Target, TrbM protein: MHITGSIAALLLSTLAAPALAANMATCLLDKLPGTQNDVAAQAVFQVCSAEHPGGIQAVPQGDGRGMLGFKSGPECTAKKAGDTRSTAAAQIIGSACIRLYDEPNFFDKFHR

Starting nanobody, numbered sequentially along the chain: EVQLVESGGGVVQPGGSLRLSCAASGFTSNNYYMYWYRQAAGIERELIASINSTGGTYYVDSVKGRFTISRDNSENTMYLQMNSLRAEDTGLYYCAALEIDFDSGGNPFNTYWGQGTLVTVSS

Predicted structure:
Amino acid sequence: MHITGSIAALLLSTLAAPALAANMATCLLDKLPGTQNDVAAQAVFQVCSAEHPGGIQAVPQGDGRGMLGFKSGPECTAKKAGDTRSTAAAQIIGSACIRLYDEPNFFDKFHR
Amino acid sequence: EVQLVESGGGVVQPGGSLRLSCAASGFTSNNYYMYWYRQAAGIERELIASINSTGGTYYVDSVKGRFTISRDNSENTMYLQMNSLRAEDTGLYYCAALEIDFDSGGNPFNTYWGQGTLVTVSS
């Protein structure tokens, strides 16, 4: 007699994780806040670059917008850049924030 | 001055192959991303593939498995091998590079563009 019940269904570590997919911009915004000098900022950039070979250019403009995200690049920058002492980190944070949270500029495609 | 020069575009039948090259000059290090973009008539330029300074690659879904990006840092040249070409692959193909200047004091991202090379897939 073969009554093999349903065998499956043991590992339901289900994460219905609707969070933003990790990308270059989210990596930078996770790791750059609080950096104290440009050497540290460069190291963070290299870590994120290795994890995200597409770089910032592969991140769709506005990809972070939604109900859990910042409402604008400037809001994101104000929150994320305040604690770094690295000018490079602050500028990179600003760029990542704009990429994720500013609306696509429909008339400014010449600037990318 | 940084320059990017594409070559290898042409006319090819559906199912055919082409290899594009992008010769880069004027960079002071290998610390830059390189990209292939394409632009079909009446459409915005779209990213299709990238390669970072250590050889990590990215592809959009529409070319994944058909196109291969590669990079020869000793010759500062990037390549795009395009196989199984389709009519929708027709367009102007641009090389681009993103250099990061940690000492700029301003926007650290410097983007450079090539002139484009035309790929036509037609029977």

Every structure and binding outcome described here came from computation rather than experiment.

## Variant 1: position 106

Serine in place of Gly106 in the binder's CDR3 lowered predicted affinity. Both residues only grazed the target's Gln91, so the contacts did not explain the loss, although the loop may have relied on glycine's backbone freedom. The starting design remained the incumbent.

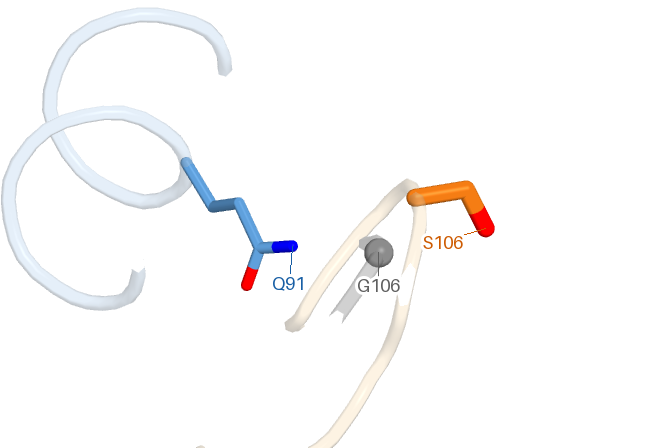
Serine (orange) in place of Gly106 (gray), with the target's Gln91 in blue. In every panel, a dashed line is a polar contact in that particular model; the discussion ignores those that don't recur across predictions.

## Variant 2: positions 33 and 52

Relative to the incumbent, phenylalanine in place of Tyr33 in CDR1 and glutamine in place of Asn52 in CDR2 were together predicted to favor complex formation. Tyr33 had rested on the target's Ser49 and hydrogen-bonded to it. Phe33, lacking the hydroxyl, lay against the target's Phe45, Gly54 and Gly55 instead.

Gln52, one methylene longer than asparagine, kept the hydrogen bond to the backbone of the target's Ser49 and added packing against Ser49 and Pro53. Closer packing at either site may have contributed, but neither change was isolated. Both were carried forward.

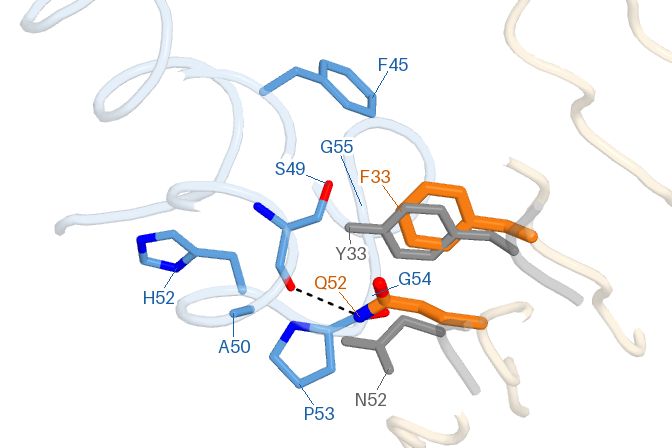
Phenylalanine in place of Tyr33 and glutamine in place of Asn52, with target residues including Phe45, Ser49, Pro53, Gly54 and Gly55.

## Variant 3: position 108

Leucine in place of Pro108 in CDR3 was expected to leave the nanobody binding about as tightly. Proline had sat against the target's helical residues Gln91 and Ile92, and leucine also reached Ala88. Meanwhile, the binder's Phe109 lost contact with the target's Ser95, which may have offset that gain. The incumbent kept proline.

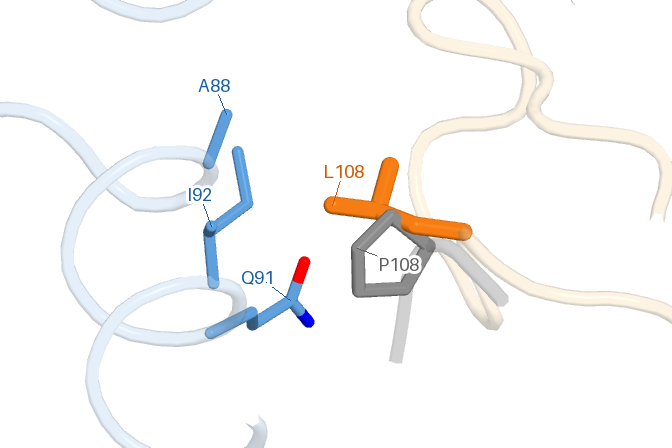
Leucine in place of Pro108, beside the target's Ala88, Gln91 and Ile92.

## Variant 4: position 52

Arginine in place of Gln52 was a predicted regression from the incumbent. Arginine still leaned on the target's Ser49, but it hydrogen-bonded to Gln46 instead of the Ser49 backbone and no longer covered Pro53. The binder's Pro108 also lost contact with the target's Ile92. The longer, charged side chain probably overshot a site that glutamine fitted, and Gln52 stayed.

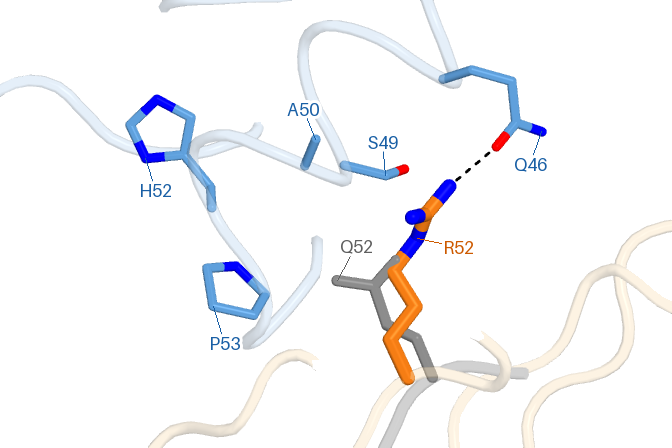
Arginine in place of Gln52, with target residues including Gln46, Ser49 and Pro53.

## Variant 5: positions 56 and 58

With tyrosine in place of Gly56 and threonine in place of Tyr58, both in CDR2, the modelled binder underperformed the incumbent by a wide margin. Gly56 had only brushed the target's Pro53, while Tyr58 had lain over the target's Gly54 and Ala58. The variant could not be placed reliably, so its contacts were unknown. Added bulk at 56, the missing ring at 58, or both could have been responsible, and neither change was kept.

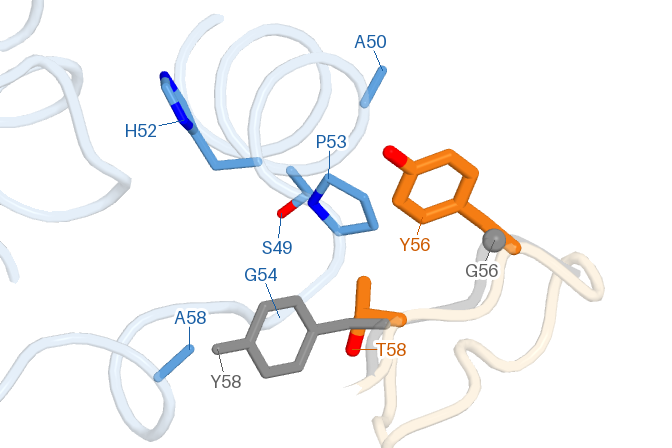
Tyrosine in place of Gly56 and threonine in place of Tyr58, overlaid on the earlier pose near the target's Pro53, Gly54 and Ala58.

## Variant 6: position 33

The bottom line on leucine in place of Phe33 was much poorer predicted binding. The phenyl ring had met the target's Phe45, Gly54 and Gly55, whereas leucine yielded no dependable binding geometry. Glycines leave backbone exposed for a flat ring to lie on, and a branched side chain may have fitted there poorly despite being hydrophobic. Phe33 was retained.

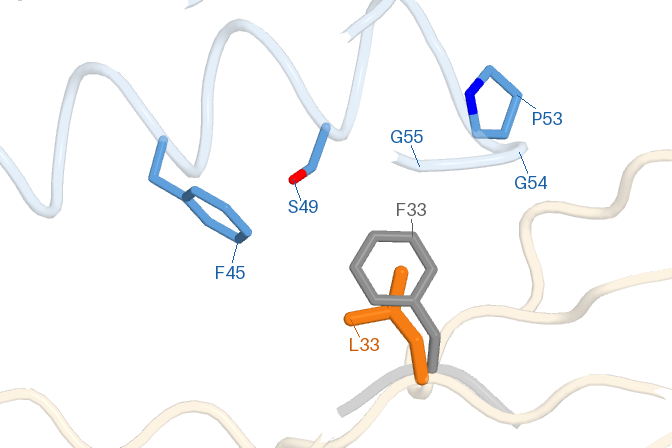
Leucine in place of Phe33, with the target's Phe45, Ser49, Pro53, Gly54 and Gly55.

## Variant 7: positions 57 and 102

Methionine in place of Thr57 in CDR2, combined with leucine in place of Phe102 in CDR3, lowered computed affinity. Either residue at 57 made only glancing contact with the target's Pro53. Leu102 still reached the target's Gln42 and Ile92 but lost Phe45, and the binder's Pro108 came away from the target's Ile92. Losing the contact between aromatic rings was a plausible cause, though methionine could not be excluded. Both changes were dropped.

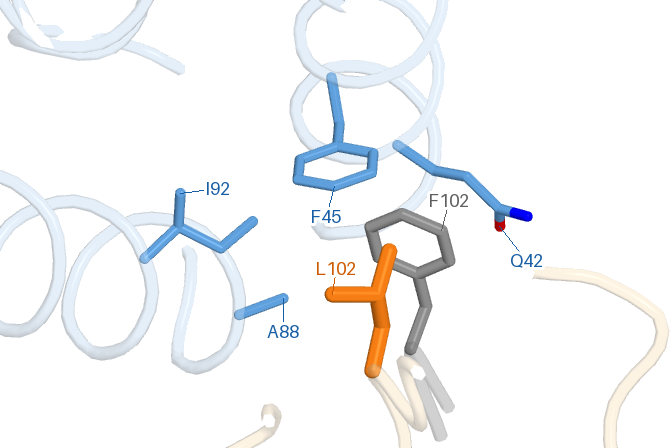
Leucine in place of Phe102, with the target's Gln42, Phe45, Ala88 and Ile92.

## Variant 8: position 108

Compared with the incumbent, aspartate in place of Pro108 was predicted to strongly disfavor complex formation. Proline had nestled against the target's Gln91 and Ile92, and no trustworthy complex emerged with aspartate. Since leucine had been tolerated, the likely problem was the cost of stripping water from a carboxylate beside the nonpolar Ile92. The incumbent stood.

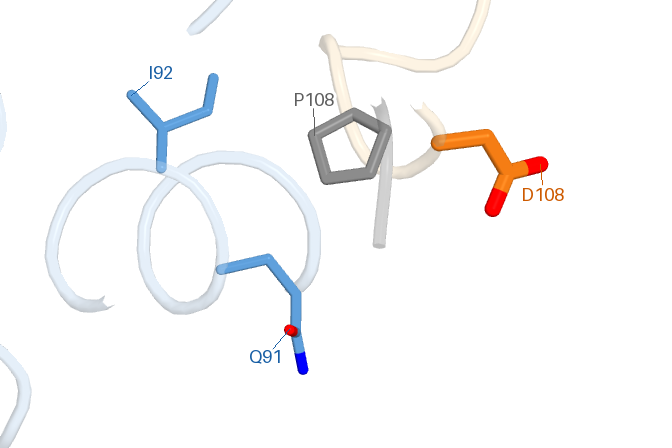
Aspartate in place of Pro108, overlaid on the earlier pose beside the target's Gln91 and Ile92.

## Variant 9: position 58

Asparagine in place of Tyr58 was expected to leave the nanobody binding far less tightly. Tyrosine had covered the target's Gly54 and Ala58, and without it the binder's placement was uncertain. This single change suggested that a small polar residue could not replace the broad ring, consistent with the threonine in variant 5. Tyr58 stayed.

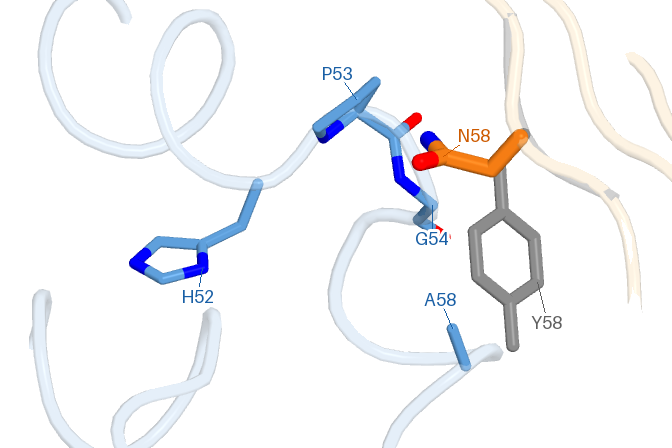
Asparagine in place of Tyr58, overlaid on the earlier pose with the target's His52, Pro53, Gly54 and Ala58.

## Variant 10: position 111

Tyrosine in place of Thr111 in CDR3 was a computed improvement on the incumbent. Threonine had made no consistent contact, and tyrosine just reached the target's Gln57. Elsewhere, the binder's Tyr58 gained packing against the target's Pro53, as did the binder's Phe109 against the target's Ile56. The benefit may therefore have been partly indirect, through how the binder was seated. Tyr111 was carried forward.

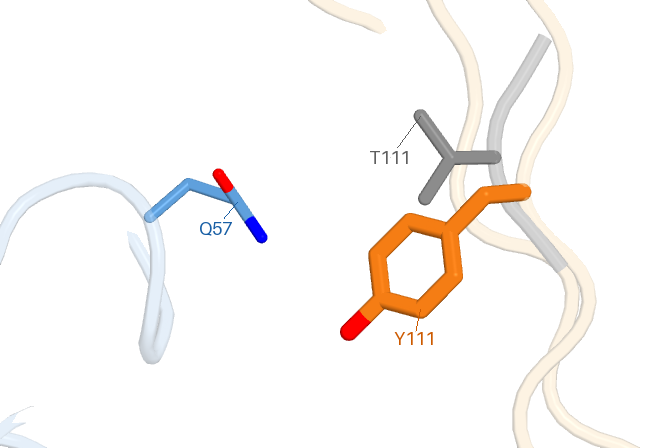
Tyrosine in place of Thr111, near the target's Gln57.

## Variant 11: position 33

Assessed with valine in place of Phe33, the binder was predicted to underperform the incumbent. Where phenylalanine had spanned the target's Phe45, Gly54 and Gly55, valine made no lasting contact, probably because it was too short. Together with the leucine result, this pointed to a preference for a ring. The change was discarded.

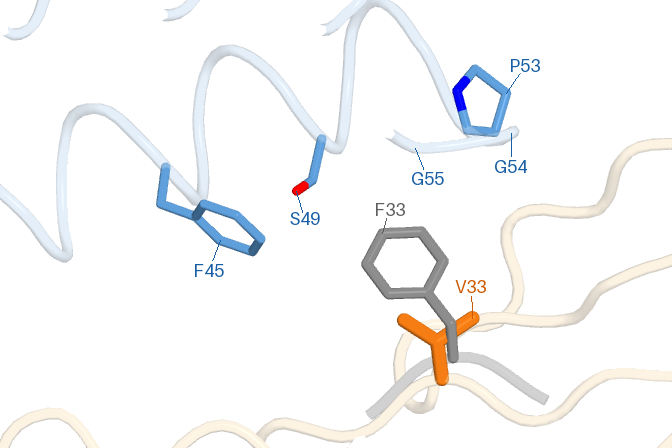
Valine in place of Phe33, with the target's Phe45, Ser49, Pro53, Gly54 and Gly55.

## Variant 12: positions 102 and 108

Glutamate in place of Phe102 with phenylalanine in place of Pro108 came down to much poorer predicted binding. In the incumbent, Phe102 contacted the target's Ala41, Gln42, Phe45, Ala88 and Ile92, and Pro108 met the target's Ala88, Gln91 and Ile92. The variant had no reliable bound arrangement. A charge on this largely nonpolar patch or crowding by the new ring could have accounted for that, and neither change was kept.

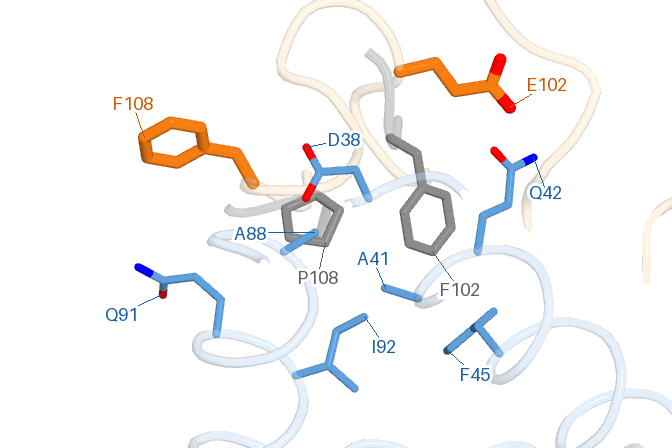
Glutamate in place of Phe102 and phenylalanine in place of Pro108, overlaid on the earlier pose with target residues including Asp38, Phe45, Ala88, Gln91 and Ile92.

## Variant 13: position 106

Aspartate in place of Gly106 kept predicted affinity about unchanged. Both residues skimmed the target's Thr87, Ala88 and Gln91, so the charge could probably stay in water. This tolerance argued against a strict need for glycine and left the earlier serine result unexplained. The incumbent kept Gly106.

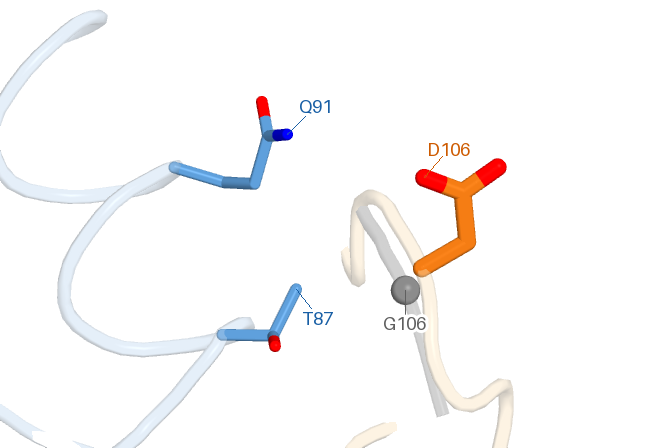
Aspartate in place of Gly106, near the target's Thr87 and Gln91.

## Variant 14: position 50

Relative to the incumbent, isoleucine in place of Ser50 in CDR2 strongly disfavored the modelled complex. Serine had lightly touched the target's Pro53 and Gly54. Isoleucine pressed against Gly54, but the binder's Leu47 lost the target's Ala58, and the binder's Tyr58 lost the target's Pro53. The bulkier side chain may have wedged its neighbors away from the surface. Ser50 was retained.

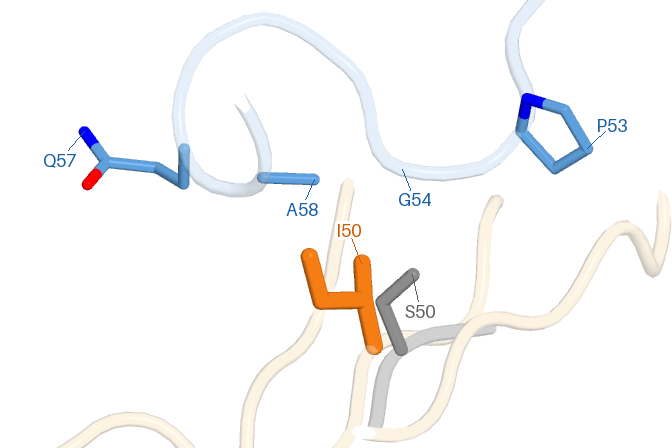
Isoleucine in place of Ser50, with the target's Pro53, Gly54, Gln57 and Ala58.

## Variant 15: position 105

Threonine in place of Gly105 in CDR3 was expected to leave the nanobody binding less tightly. Contact with the target's Thr87 was marginal before and after. Elsewhere, a hydrogen bond to the backbone of the target's Pro53 passed from the binder's Gln52 to its Ser50. That exchange did not clearly explain the loss, though a branched residue may have strained the loop. Gly105 stayed.

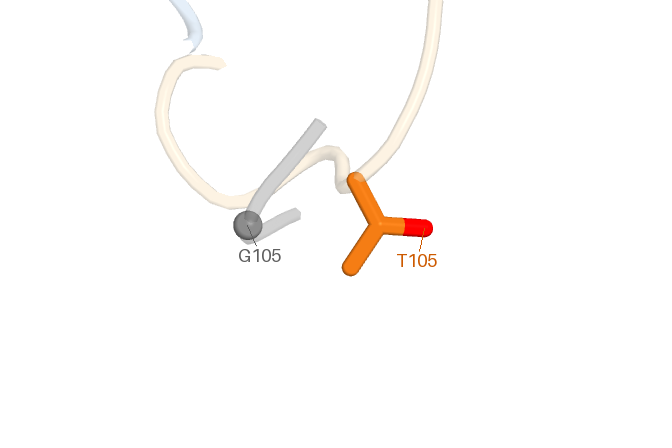
Threonine in place of Gly105, with no target residue close enough to be drawn.

## Variant 16: position 102

Histidine in place of Phe102 was a large predicted regression from the incumbent. Phenylalanine had bridged Ala41, Gln42 and Phe45 on one target helix and Ala88 and Ile92 on another, while the histidine variant could not be positioned with confidence. Histidine is aromatic but smaller and more polar, which suggested that the site needed a hydrophobic surface as well as a ring. The incumbent was unchanged.

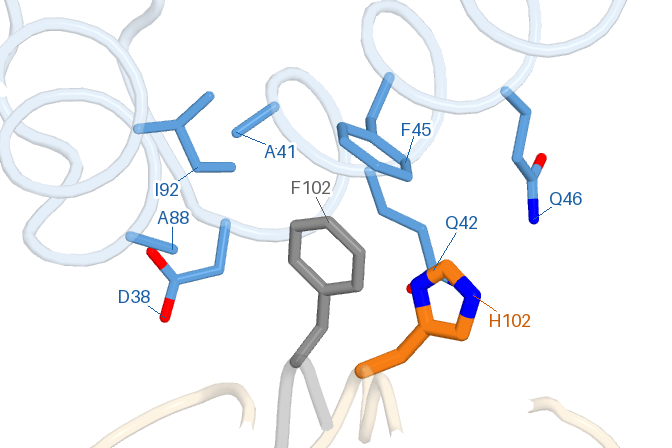
Histidine in place of Phe102, overlaid on the earlier pose with target residues including Ala41, Gln42, Phe45, Ala88 and Ile92.

## Variant 17: position 110

With serine in place of Asn110 in CDR3, the modelled binder outperformed the incumbent. Neither residue engaged the target consistently, so the contacts offered no explanation. The smaller side chain may have helped the loop hold its bound shape. Ser110 was carried forward.

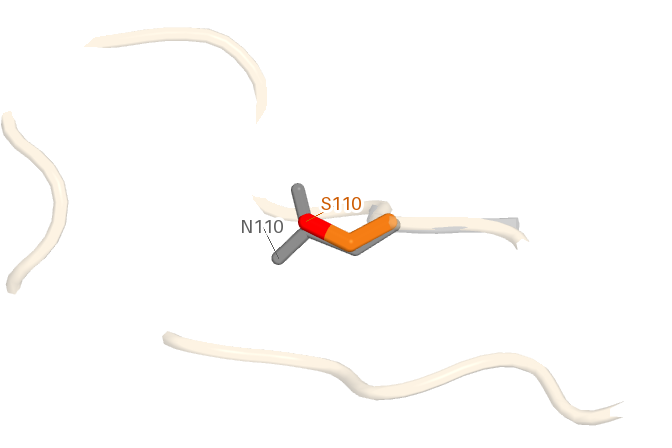
Serine in place of Asn110, with no target residue near enough to be shown.

## Variant 18: positions 52 and 102

The bottom line on asparagine in place of Gln52 with valine in place of Phe102 was far poorer predicted binding. Gln52 had hydrogen-bonded to the target's Ser49 backbone and rested against Ser49 and Pro53, while Phe102 had covered the patch around the target's Phe45 and Ile92. No credible bound orientation emerged for the variant. Both shorter side chains probably gave up packing, but their effects could not be separated, and neither was kept.

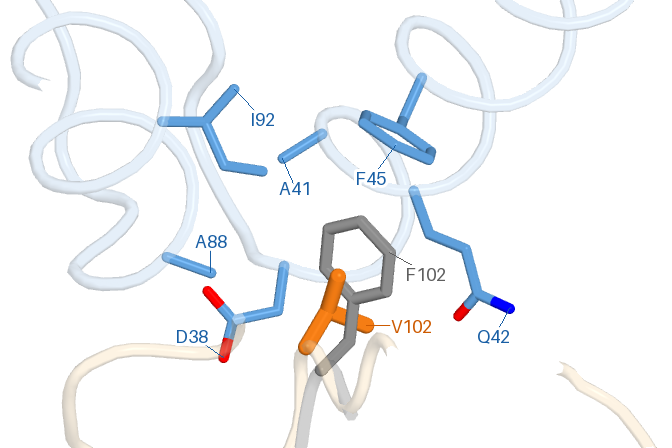
Valine in place of Phe102, overlaid on the earlier pose with target residues including Ala41, Gln42, Phe45, Ala88 and Ile92.

## The best design

Variant 17 was the best overall, carrying phenylalanine in place of Tyr33, glutamine in place of Asn52, serine in place of Asn110 and tyrosine in place of Thr111. It was predicted to bind far better than the starting nanobody, and its interface was modelled with confidence.

Final sequence: EVQLVESGGGVVQPGGSLRLSCAASGFTSNNYFMYWYRQAAGIERELIASIQSTGGTYYVDSVKGRFTISRDNSENTMYLQMNSLRAEDTGLYYCAALEIDFDSGGNPFSYYWGQGTLVTVSS

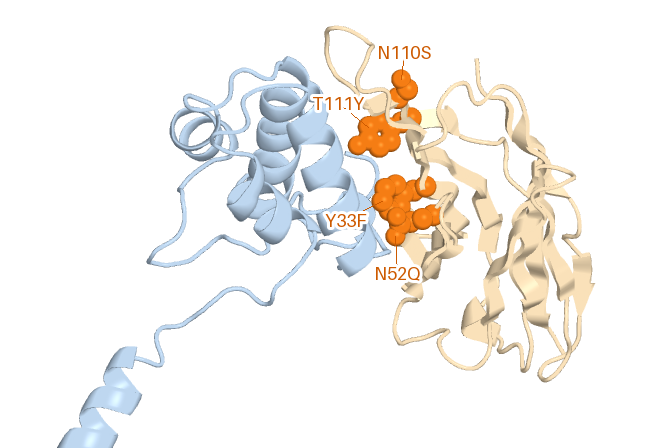
The whole final complex, with the target in pale blue, the binder in pale orange and the side chains that differ from the start as orange spheres.

## What the predictions favored

The predictions favored hydrophobic cover over the target's Phe45 and Ile92. The binder's Phe102 and Phe109 reached both, Phe33 and Ile100 met Phe45, and Pro108 met Ile92. Phenylalanine did best at binder positions 33 and 102, while 108 accepted a moderately sized nonpolar residue, either proline or leucine.

Along the target's stretch from Ser49 to Ala58, the favored binder combined packing with hydrogen bonds. It had glutamine at 52 to bond to the target's backbone, a broad tyrosine ring at 58 and a small serine at 50. In the final model, the binder's Tyr37 and Tyr111 hydrogen-bonded to the target's Gln57, with the binder's Tyr35 and Leu47 packed against that same residue. Serine at binder position 110 helped without steady contact.

In the binder, single changes argued against aliphatic residues at 33, bulk at 50, arginine at 52, a small polar residue at 58, a polar ring at 102 and negative charge at 108. Threonine at 105 and serine at 106 were also disfavored, for less clear reasons. A new contact generally brought no predicted benefit when it cost established packing elsewhere.